The target is the small oxygenase component of salicylate 5-hydroxylase.

Target sequence: MKADNYLKLTQFYQNYAAMVDQENWDAWLDMFSEDCLYKVQARENYERNLPMAALSLTSKGMLKDRIYGITETIFHDPYHQLHLVSSPLILSESDDGIIESQANYTVFRTKNNGIAEVYNVGRYLDHLRLTEQGIQIKSRLCIFDNEMILNSLIYPI

Starting minibinder sequence: GPRIKFQAEKNPKGGYNTVQIKVLDSGLSMLNMDTDPLTESIDAIRDTLEEILREYMDDFDDDDIDEVLDAFDEFMEEAAEGGDEVLREYYVN

A model of the two together, with the target as the first chain:
């Protein structure tokens, strides 16, 4: 991979984290292709090649529907979240411009009157398309190590 | 038998924000389903749980599946009466 492309990927990973933490859902949605796949899956299911996931969204339309549900229908105590995301590990590059990359993540959650807690820990396993217009997510798999997700999975990982 | 965890978080306007199901010790299944009114959504979750157990849990016989579904029914009755979040762990014989 060329150094300039690696820097773009590094920025993309940080921008994703920032958009989710800032709840900038329009910008977050723009990071995905129309026919994207977004999954949040327990490591045990992933390692066994099971299809079950905590969240499985198979199009940008479904991502939009999820955000609508979060903002308009789900009631929960408010909190802030913060993503810490590692530099990406490039696993492969295809001739047609698909990059397979992985990055570690930790999501912290701070509720009102609470201390910061580790909400979810895992890694992104991504298929990204690099174009002249930028990077889009074809698929993102969030593979988490937690035995159970605290309370519920509300915001994207 | 397997250890099973259920967790649910209620929506104050009715139904559930999430229902999580994890089968420990024999393999893992996470199920997070957005739900509408309590009873109708619970039936759909139950049907999906049964389908998953039959399709992917090769070590489970009909008795194992029935015990998991009975535990789920008991859990959802308890969750309906409990607070905003209910978490329970079960052992299937």
């Amino acid at each position: 991979m060329k150094a300039d492309n690696y820097l773009k990927l590094t920025q993309f990973y940080q921008n994703y984290a920032a958009m989710v933490d800032q709840e900038n859902w329009d910008a977050w949605l723009d990071m995905f292709s129309e026919d994207c796949l977004y999954k949040v899956q327990a490591r045990e299911n992933y390692e066994r090649n099971l299809p079950m996931a905590a969240l499985s969204l198979t199009s940008k339309g479904m991502l939009k529907d999820r955000i609508y549900g979060i903002t308009e229908t789900i009631f929960h105590d408010p909190y802030h979240q913060l993503h810490l995301v590692s530099s990406p590990l490039i696993l492969s590059e295809s001739d047609d411009g698909i990059i397979e990359s992985q990055a570690n993540y930790t999501v912290f959650r701070t509720k009102n009157n609470g201390i910061a807690e580790v909400y979810n820990v895992g890694r992104y396993l991504d298929h990204l398309r690099l174009t002249e217009q930028g990077i889009q997510i074809k698929s993102r798999l969030c593979i988490f190590d937690n035995e159970m997700i605290l309370n519920s999975l509300i915001y994207p990982i | 038998g397997p250890r099973i965890k259920f967790q649910a978080e209620k929506n104050p306007k009715g139904g559930y924000n999430t229902v999580q199901i994890k089968v420990l010790d024999s393999g893992l299944s996470m199920l997070n389903m957005d739900t509408d009114p309590l009873t109708e959504s619970i039936d759909a979750i139950r049907d999906t749980l049964e389908e998953i157990l039959r399709e992917y849990m090769d070590d489970f016989d009909d008795d194992d599946i029935d015990e998991v579904l009975d535990a789920f029914d008991e859990f959802m009755e308890e969750a309906a009466e409990g607070g905003d979040e209910v978490l329970r762990e079960y052992y299937v014989n």

All structures and binding outcomes here are computational predictions, and none comes from an experiment.

Is it true that the binder substitutions N11->E/Q20->N would impair recognition of the target? Yes, recognition is predicted to suffer. In the starting binder, N11 hydrogen-bonds to the backbone of target T73, while Q20 lies against target M148 and I149 and bonds to the I149 backbone. The shorter asparagine may not reach that far, but the variant has no reliable pose, and either change could be responsible.

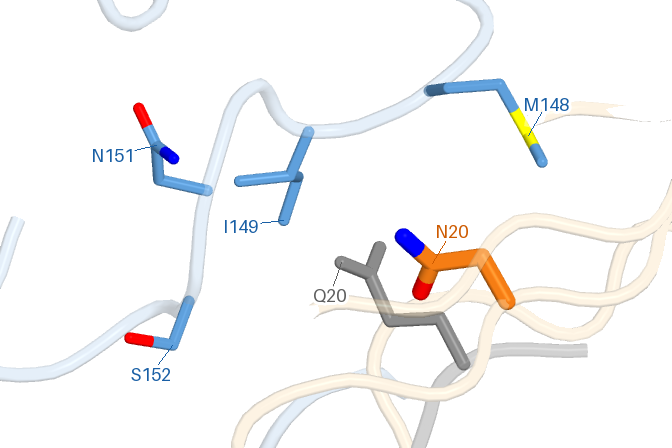
Q20->N beside target M148, I149, N151 and S152, with the old side chain gray, the new one orange and target residues blue. Dashes in these pictures mark polar contacts in a single prediction; the description keeps to bonds found in a majority of the models.

How does K22->T change affinity for the target? The model suggests it probably lowers it. On the binder's second strand, K22 rests against target E147 and hydrogen-bonds to its backbone. Threonine lacks lysine's reach and positive charge, a plausible handicap beside a glutamate, although the variant cannot be placed with confidence.

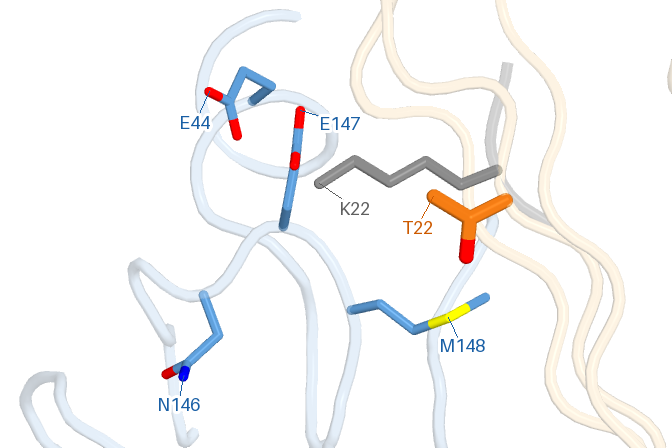
K22->T near target E44, E147 and M148.

Is P12->V/K22->L/G27->D/N32->E an improvement over the best design so far? No, predicted binding is far worse. Binder P12, K22 and N32 originally meet target F75, E147 and A54, respectively, and binder G27 grazes target R48. Removing a lysine and adding two acidic residues makes the binder more negative, but without a dependable pose the cause stays open.

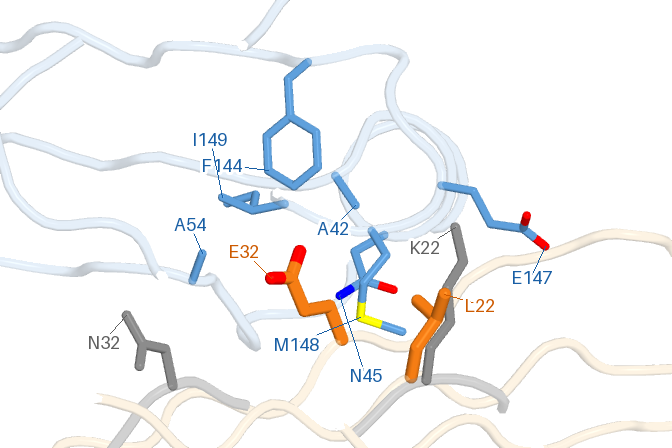
N32->E and K22->L overlaid on the earlier pose, near target A54, F144 and E147.

How would you characterise the impact of Q20->I/Y56->L on the bound state? The modelled complex is greatly destabilised, with no settled pose. Isoleucine cannot make a side-chain hydrogen bond to target I149. Leucine, on the binder's first helix, replaces a broad ring that lies across target L50, P51 and M52, and may cover that nonpolar patch less well. The two effects cannot be separated.

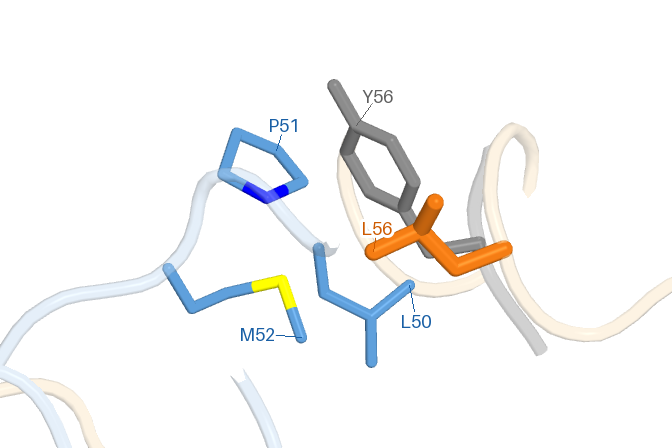
Y56->L beside target L50, P51 and M52.

If the binder carried M30->E, would its binding get stronger? No, it is expected to weaken. M30, on the binder's third strand, sits against target F144. The new contacts are uncertain, but putting a carboxylate beside a nonpolar ring could cost it favorable interactions with water and offer little in return.

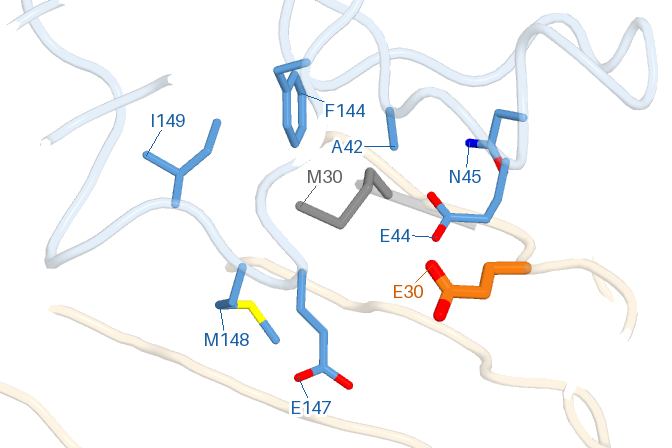
M30->E overlaid on the earlier pose, near target A42, F144 and M148.

What effect does E9->L/Q20->Y have on affinity? Computed affinity decreases. On the binder's first strand, E9 touches target N151 and hydrogen-bonds to both the side chain and backbone of target S152. Leucine's side chain can form neither bond, and tyrosine may fit poorly where Q20 meets target I149. No trustworthy pose emerges to test either idea.

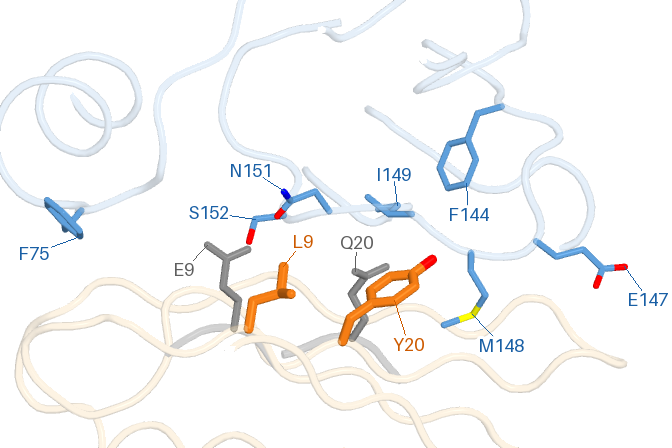
Q20->Y and E9->L near target I149, N151 and S152.

Would E9->N/K13->V/G27->E/Y56->M impair recognition of the target? Yes, severely, according to the prediction. Binder K13 and G27 have little or no target contact to lose. Shortening E9 beside target S152 and removing the Y56 ring from target L50, P51 and M52 therefore look the likelier causes, though the variant's placement is unresolved.

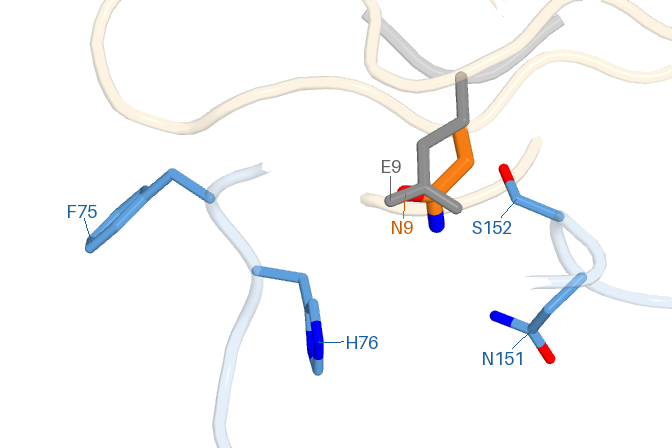
E9->N near target F75, N151 and S152.

How does M30->R/M57->R change affinity? It probably falls, going by the model, which finds no convincing pose. Binder M57 is a loop residue with no stable target contact, whereas M30 meets target F144. Variants with either charge at position 30 have now lost ground, which hints that this spot suits an uncharged side chain.

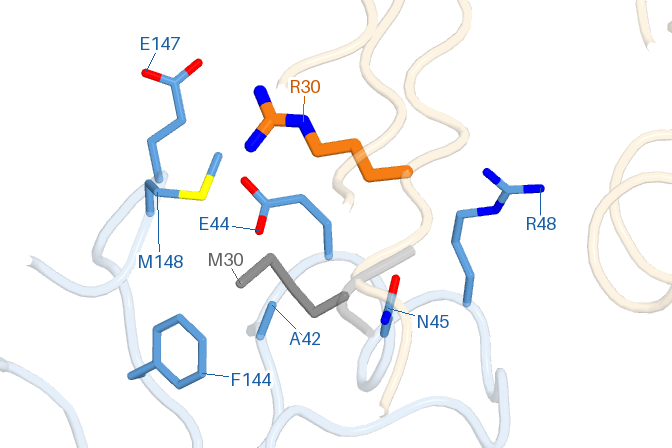
M30->R overlaid on the earlier pose, near target E44, R48 and F144.

Does K5->T/P12->A improve on the best design so far? No, it is a predicted setback. Binder K5 forms a salt bridge with target E147 and leans on target M148, while binder P12 touches target F75. Threonine cannot keep the charge pair, and alanine may loosen the loop, but the new geometry is too uncertain to tell which matters.

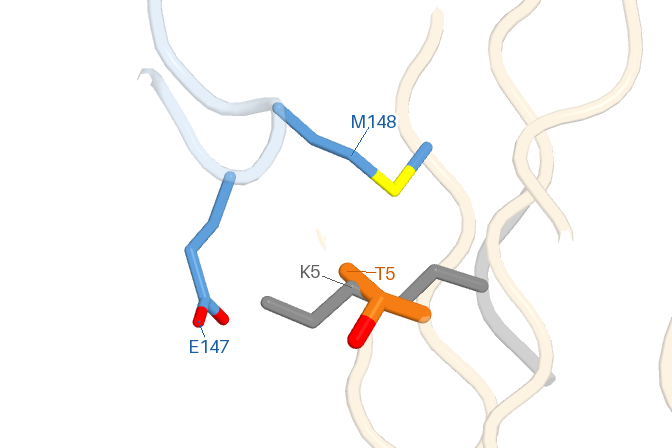
K5->T beside target E147 and M148.

What does N17->I/Q20->W do to the bound state? It destabilises it in the model, leaving no clear pose. Binder N17 contacts target I74 and hydrogen-bonds to the backbone of target F75, much as Q20 does with target I149. Both amides give way to greasier groups, which may leave those backbone sites without partners. Every Q20 replacement so far has fared worse, though always alongside another substitution.

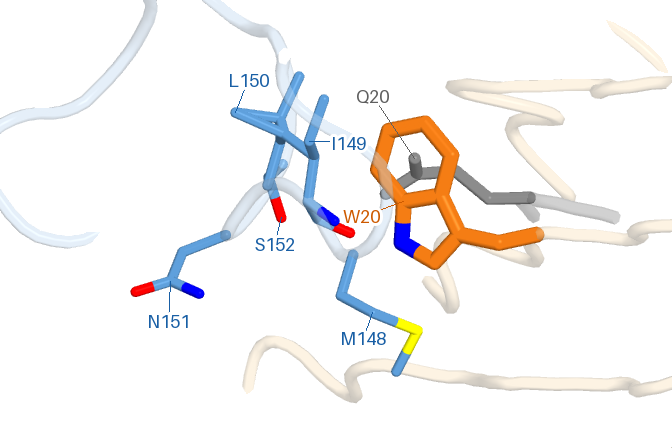
Q20->W near target M148, I149 and N151.

Would the binder hold the target more strongly with N17->W/T18->R/G27->D/M30->L? No, weaker binding is predicted, and the starting sequence remains the best design so far. Bulky residues replace binder N17 and T18, which sit against target I74 and S152, so crowding is possible. Leucine keeps position 30 nonpolar, while aspartate restricts a flexible glycine position. With no reliable pose, no single substitution can be blamed.

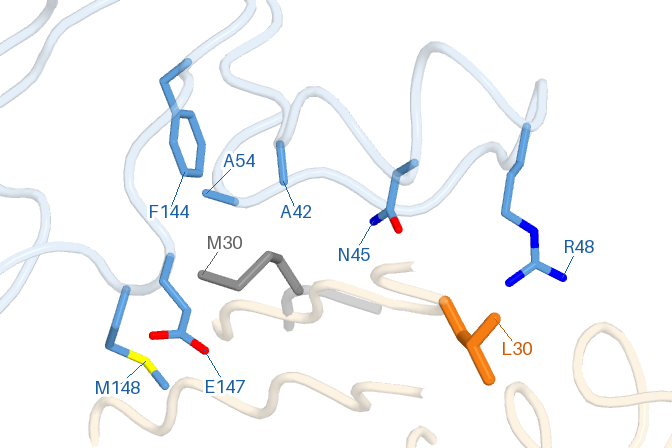
M30->L overlaid on the earlier pose, near target A42, N45 and F144.

How should the effect of N32->L on affinity be judged? Predicted affinity increases, and the substitution is carried forward. On the binder's third strand, N32 rests on target A54, whereas the new leucine only brushes target M52. A nonpolar side chain may suit these surroundings better than an amide, but such a light contact does not explain the gain.

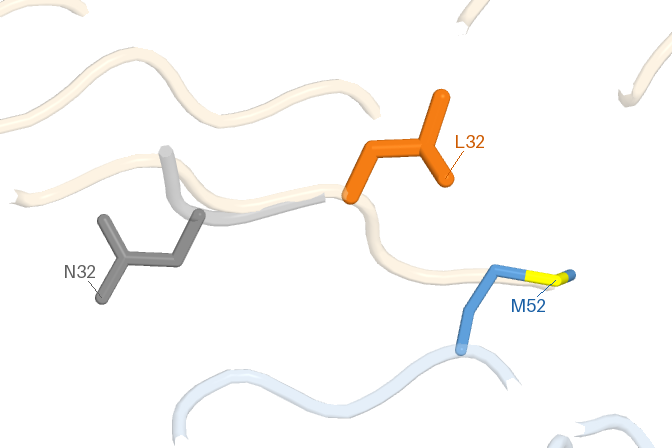
N32->L near target M52, with the old binder overlaid on the new pose.

Is it true that adding L24->Y/D34->T would impair recognition? No, recognition is predicted to improve, and both substitutions are kept. Binder Y24 retains leucine's packing against target E147 and adds a hydrogen bond to it. Binder D34, originally paired with target R66, has no steady contact going into this step, and threonine only skims target A54, R66 and L153.

Elsewhere, binder E85 loses a hydrogen bond to the backbone of target N151. The new tyrosine bond is a plausible source of the gain, but neither substitution is tried alone.

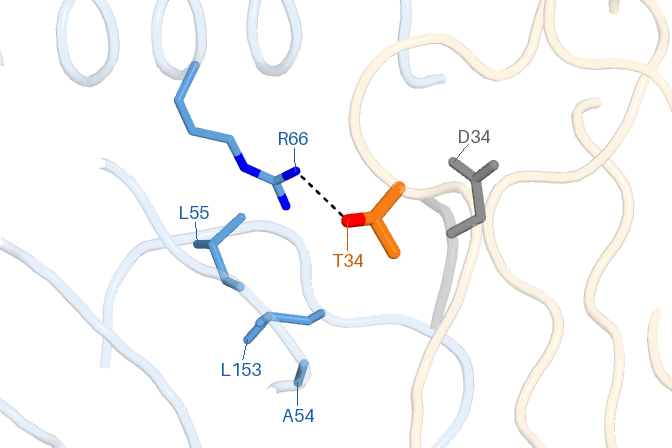
D34->T near target A54, R66 and L153, with the old binder overlaid on the new pose.

How does I21->V/V23->F/L28->E/M30->I change affinity? The prediction is that it probably raises it, making this the best design so far. Binder M30 by now only grazes target N45 and M52, while I30 packs against target R48 and hydrogen-bonds to it through the binder's backbone. Binder positions 21 and 28 give up faint contacts with target M148 and L50, and position 23 has no steady contact before or after.

The whole pose also shifts. Binder E9 and N11 trade hydrogen bonds to target S152 and T73 for bonds to the backbones of target N151 and F75. Binder N17 gains contact with target S152, and binder Q7 loses its bond to target N151. The benefit may come from this reseating more than from any one side chain.

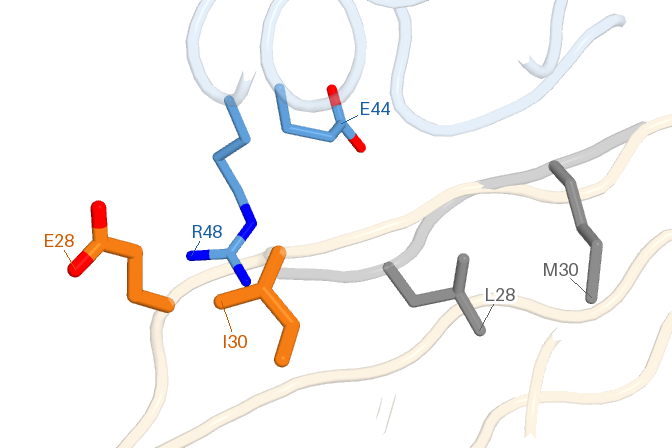
M30->I and L28->E near target E44 and R48, with the old binder overlaid on the new pose.

Is I30->M/L31->Y an improvement over that design? No, modelled binding is far worse. Binder position 30 leaves target R48 for L50 and M52, which binder L31 had covered. Y31 instead meets target A42 and F144 and makes a backbone hydrogen bond to target N45, while binder L32 loses its A42 and N45 contacts. With binder S29 now bonding to target R48, the strand appears to have slipped by one residue.

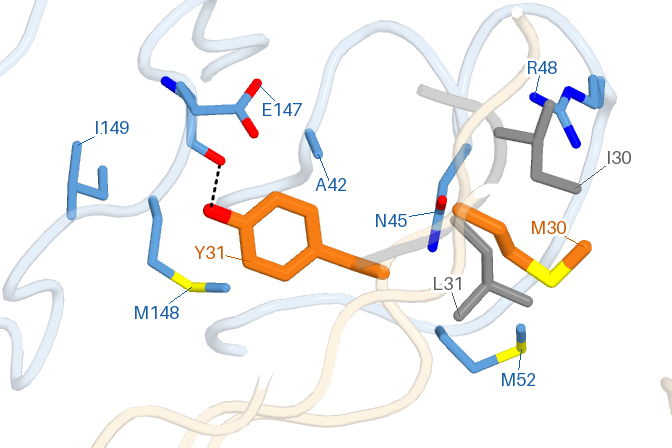
L31->Y and I30->M near target A42, N45, R48 and M52.

How does the bound state respond to Y24->R/L31->V? It is strongly destabilised in the prediction. The Y24 hydrogen bond to target E147 disappears, and arginine finds no steady partner despite its complementary charge. Binder position 31 again leaves target L50 and M52 and takes over target A42 and N45 from binder L32, while binder I30 loses its bond to target R48. Two different replacements of L31 accompany a similar slip, suggesting that leucine helps hold the strand in register, though neither is isolated.

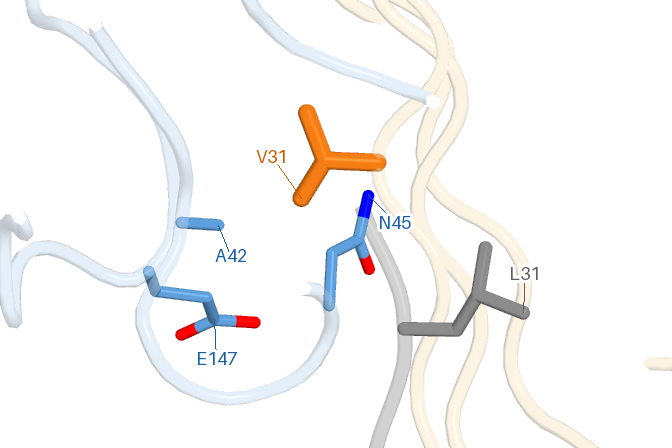
L31->V near target A42, N45 and E147, with the old binder overlaid on the new pose.

If the binder carried Q7->M/Y24->P, would binding get stronger? No, it is expected to weaken sharply, and no credible pose is found. Binder Q7 lies against target M148, and binder Y24 bonds to target E147. Proline has neither tyrosine's hydroxyl nor a backbone NH, so it may disrupt the second strand as well as that bond. Methionine's share is unknown.

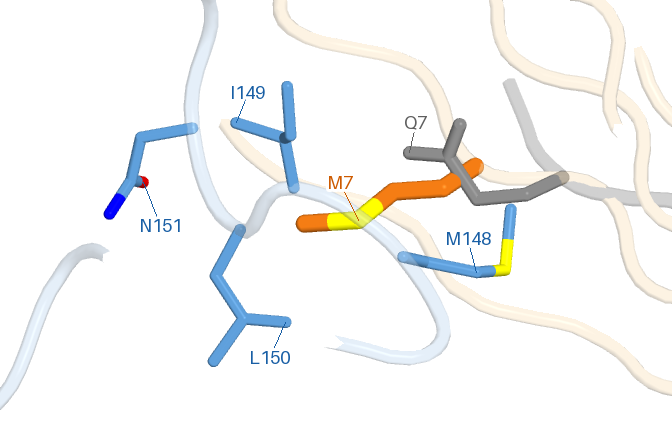
Q7->M near target M148, I149 and N151.

What is the effect of E9->Q/L32->M/D36->N/P37->A on affinity? Computed affinity decreases, so these substitutions are dropped. Binder M32 keeps leucine's contacts with target A42, N45, F144 and M148, and position 37 makes no steady contact either way. However, Q9 touches target N151 and S152 without E9's hydrogen bond, and binder T34 loses contact with target I149. Binder D36's salt bridge to target R66 becomes a hydrogen bond from N36, which also touches target L55. Neutralising the two acids may account for the decline.

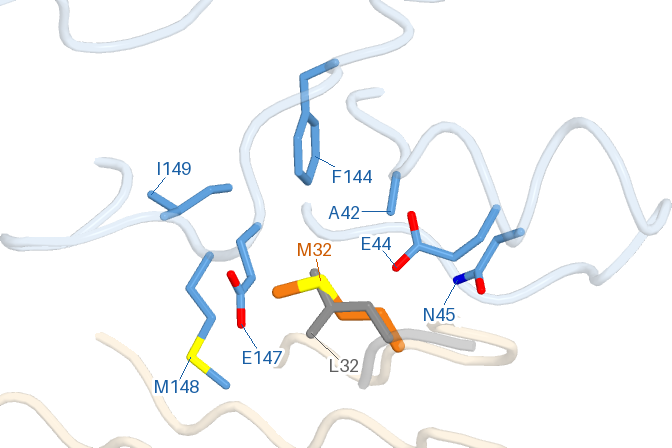
L32->M near target A42, N45, F144 and M148.

The best design overall carries I21->V/V23->F/L24->Y/L28->E/M30->I/N32->L/D34->T. It has a confidently modelled interface and is predicted to bind far better than the starting design.

Final sequence: GPRIKFQAEKNPKGGYNTVQVKFYDSGESILLMTTDPLTESIDAIRDTLEEILREYMDDFDDDDIDEVLDAFDEFMEEAAEGGDEVLREYYVN

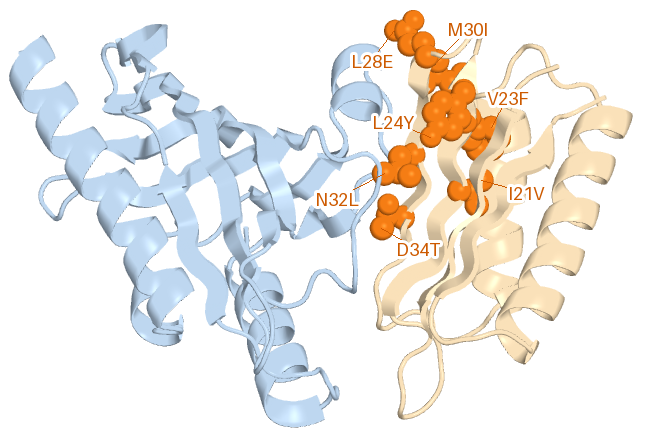
The final complex, with the target pale blue, the binder pale orange and side chains that differ from the start as orange spheres.

Against this target, the predictions favor a nonpolar stretch on the binder's third strand: I30 against target R48, L31 against target L50 and M52, and L32 against target A42, F144 and M148. The strand's backbone hydrogen-bonds to target R48 and N45. Only L32 shows a benefit on its own. From the helix, binder I52 and the aromatic Y56 help cover the target patch around M52.

Around this core, the predictions favor polar groups with suitable reach and charge. Binder K5, K22 and Y24 converge on target E147, with K22 also pairing with target E44, while the acidic binder D36 pairs with target R66. Binder E9, N11 and Q20 hydrogen-bond to the target backbone at N151, F75 and I149.

They disfavor charge at binder position 30, losing either of those lysines, removing the rings at 24 and 56, and replacing E9, Q20 or L31. Apart from K22->T and M30->E, these warnings rest on combined substitutions, so each position's own contribution remains an inference.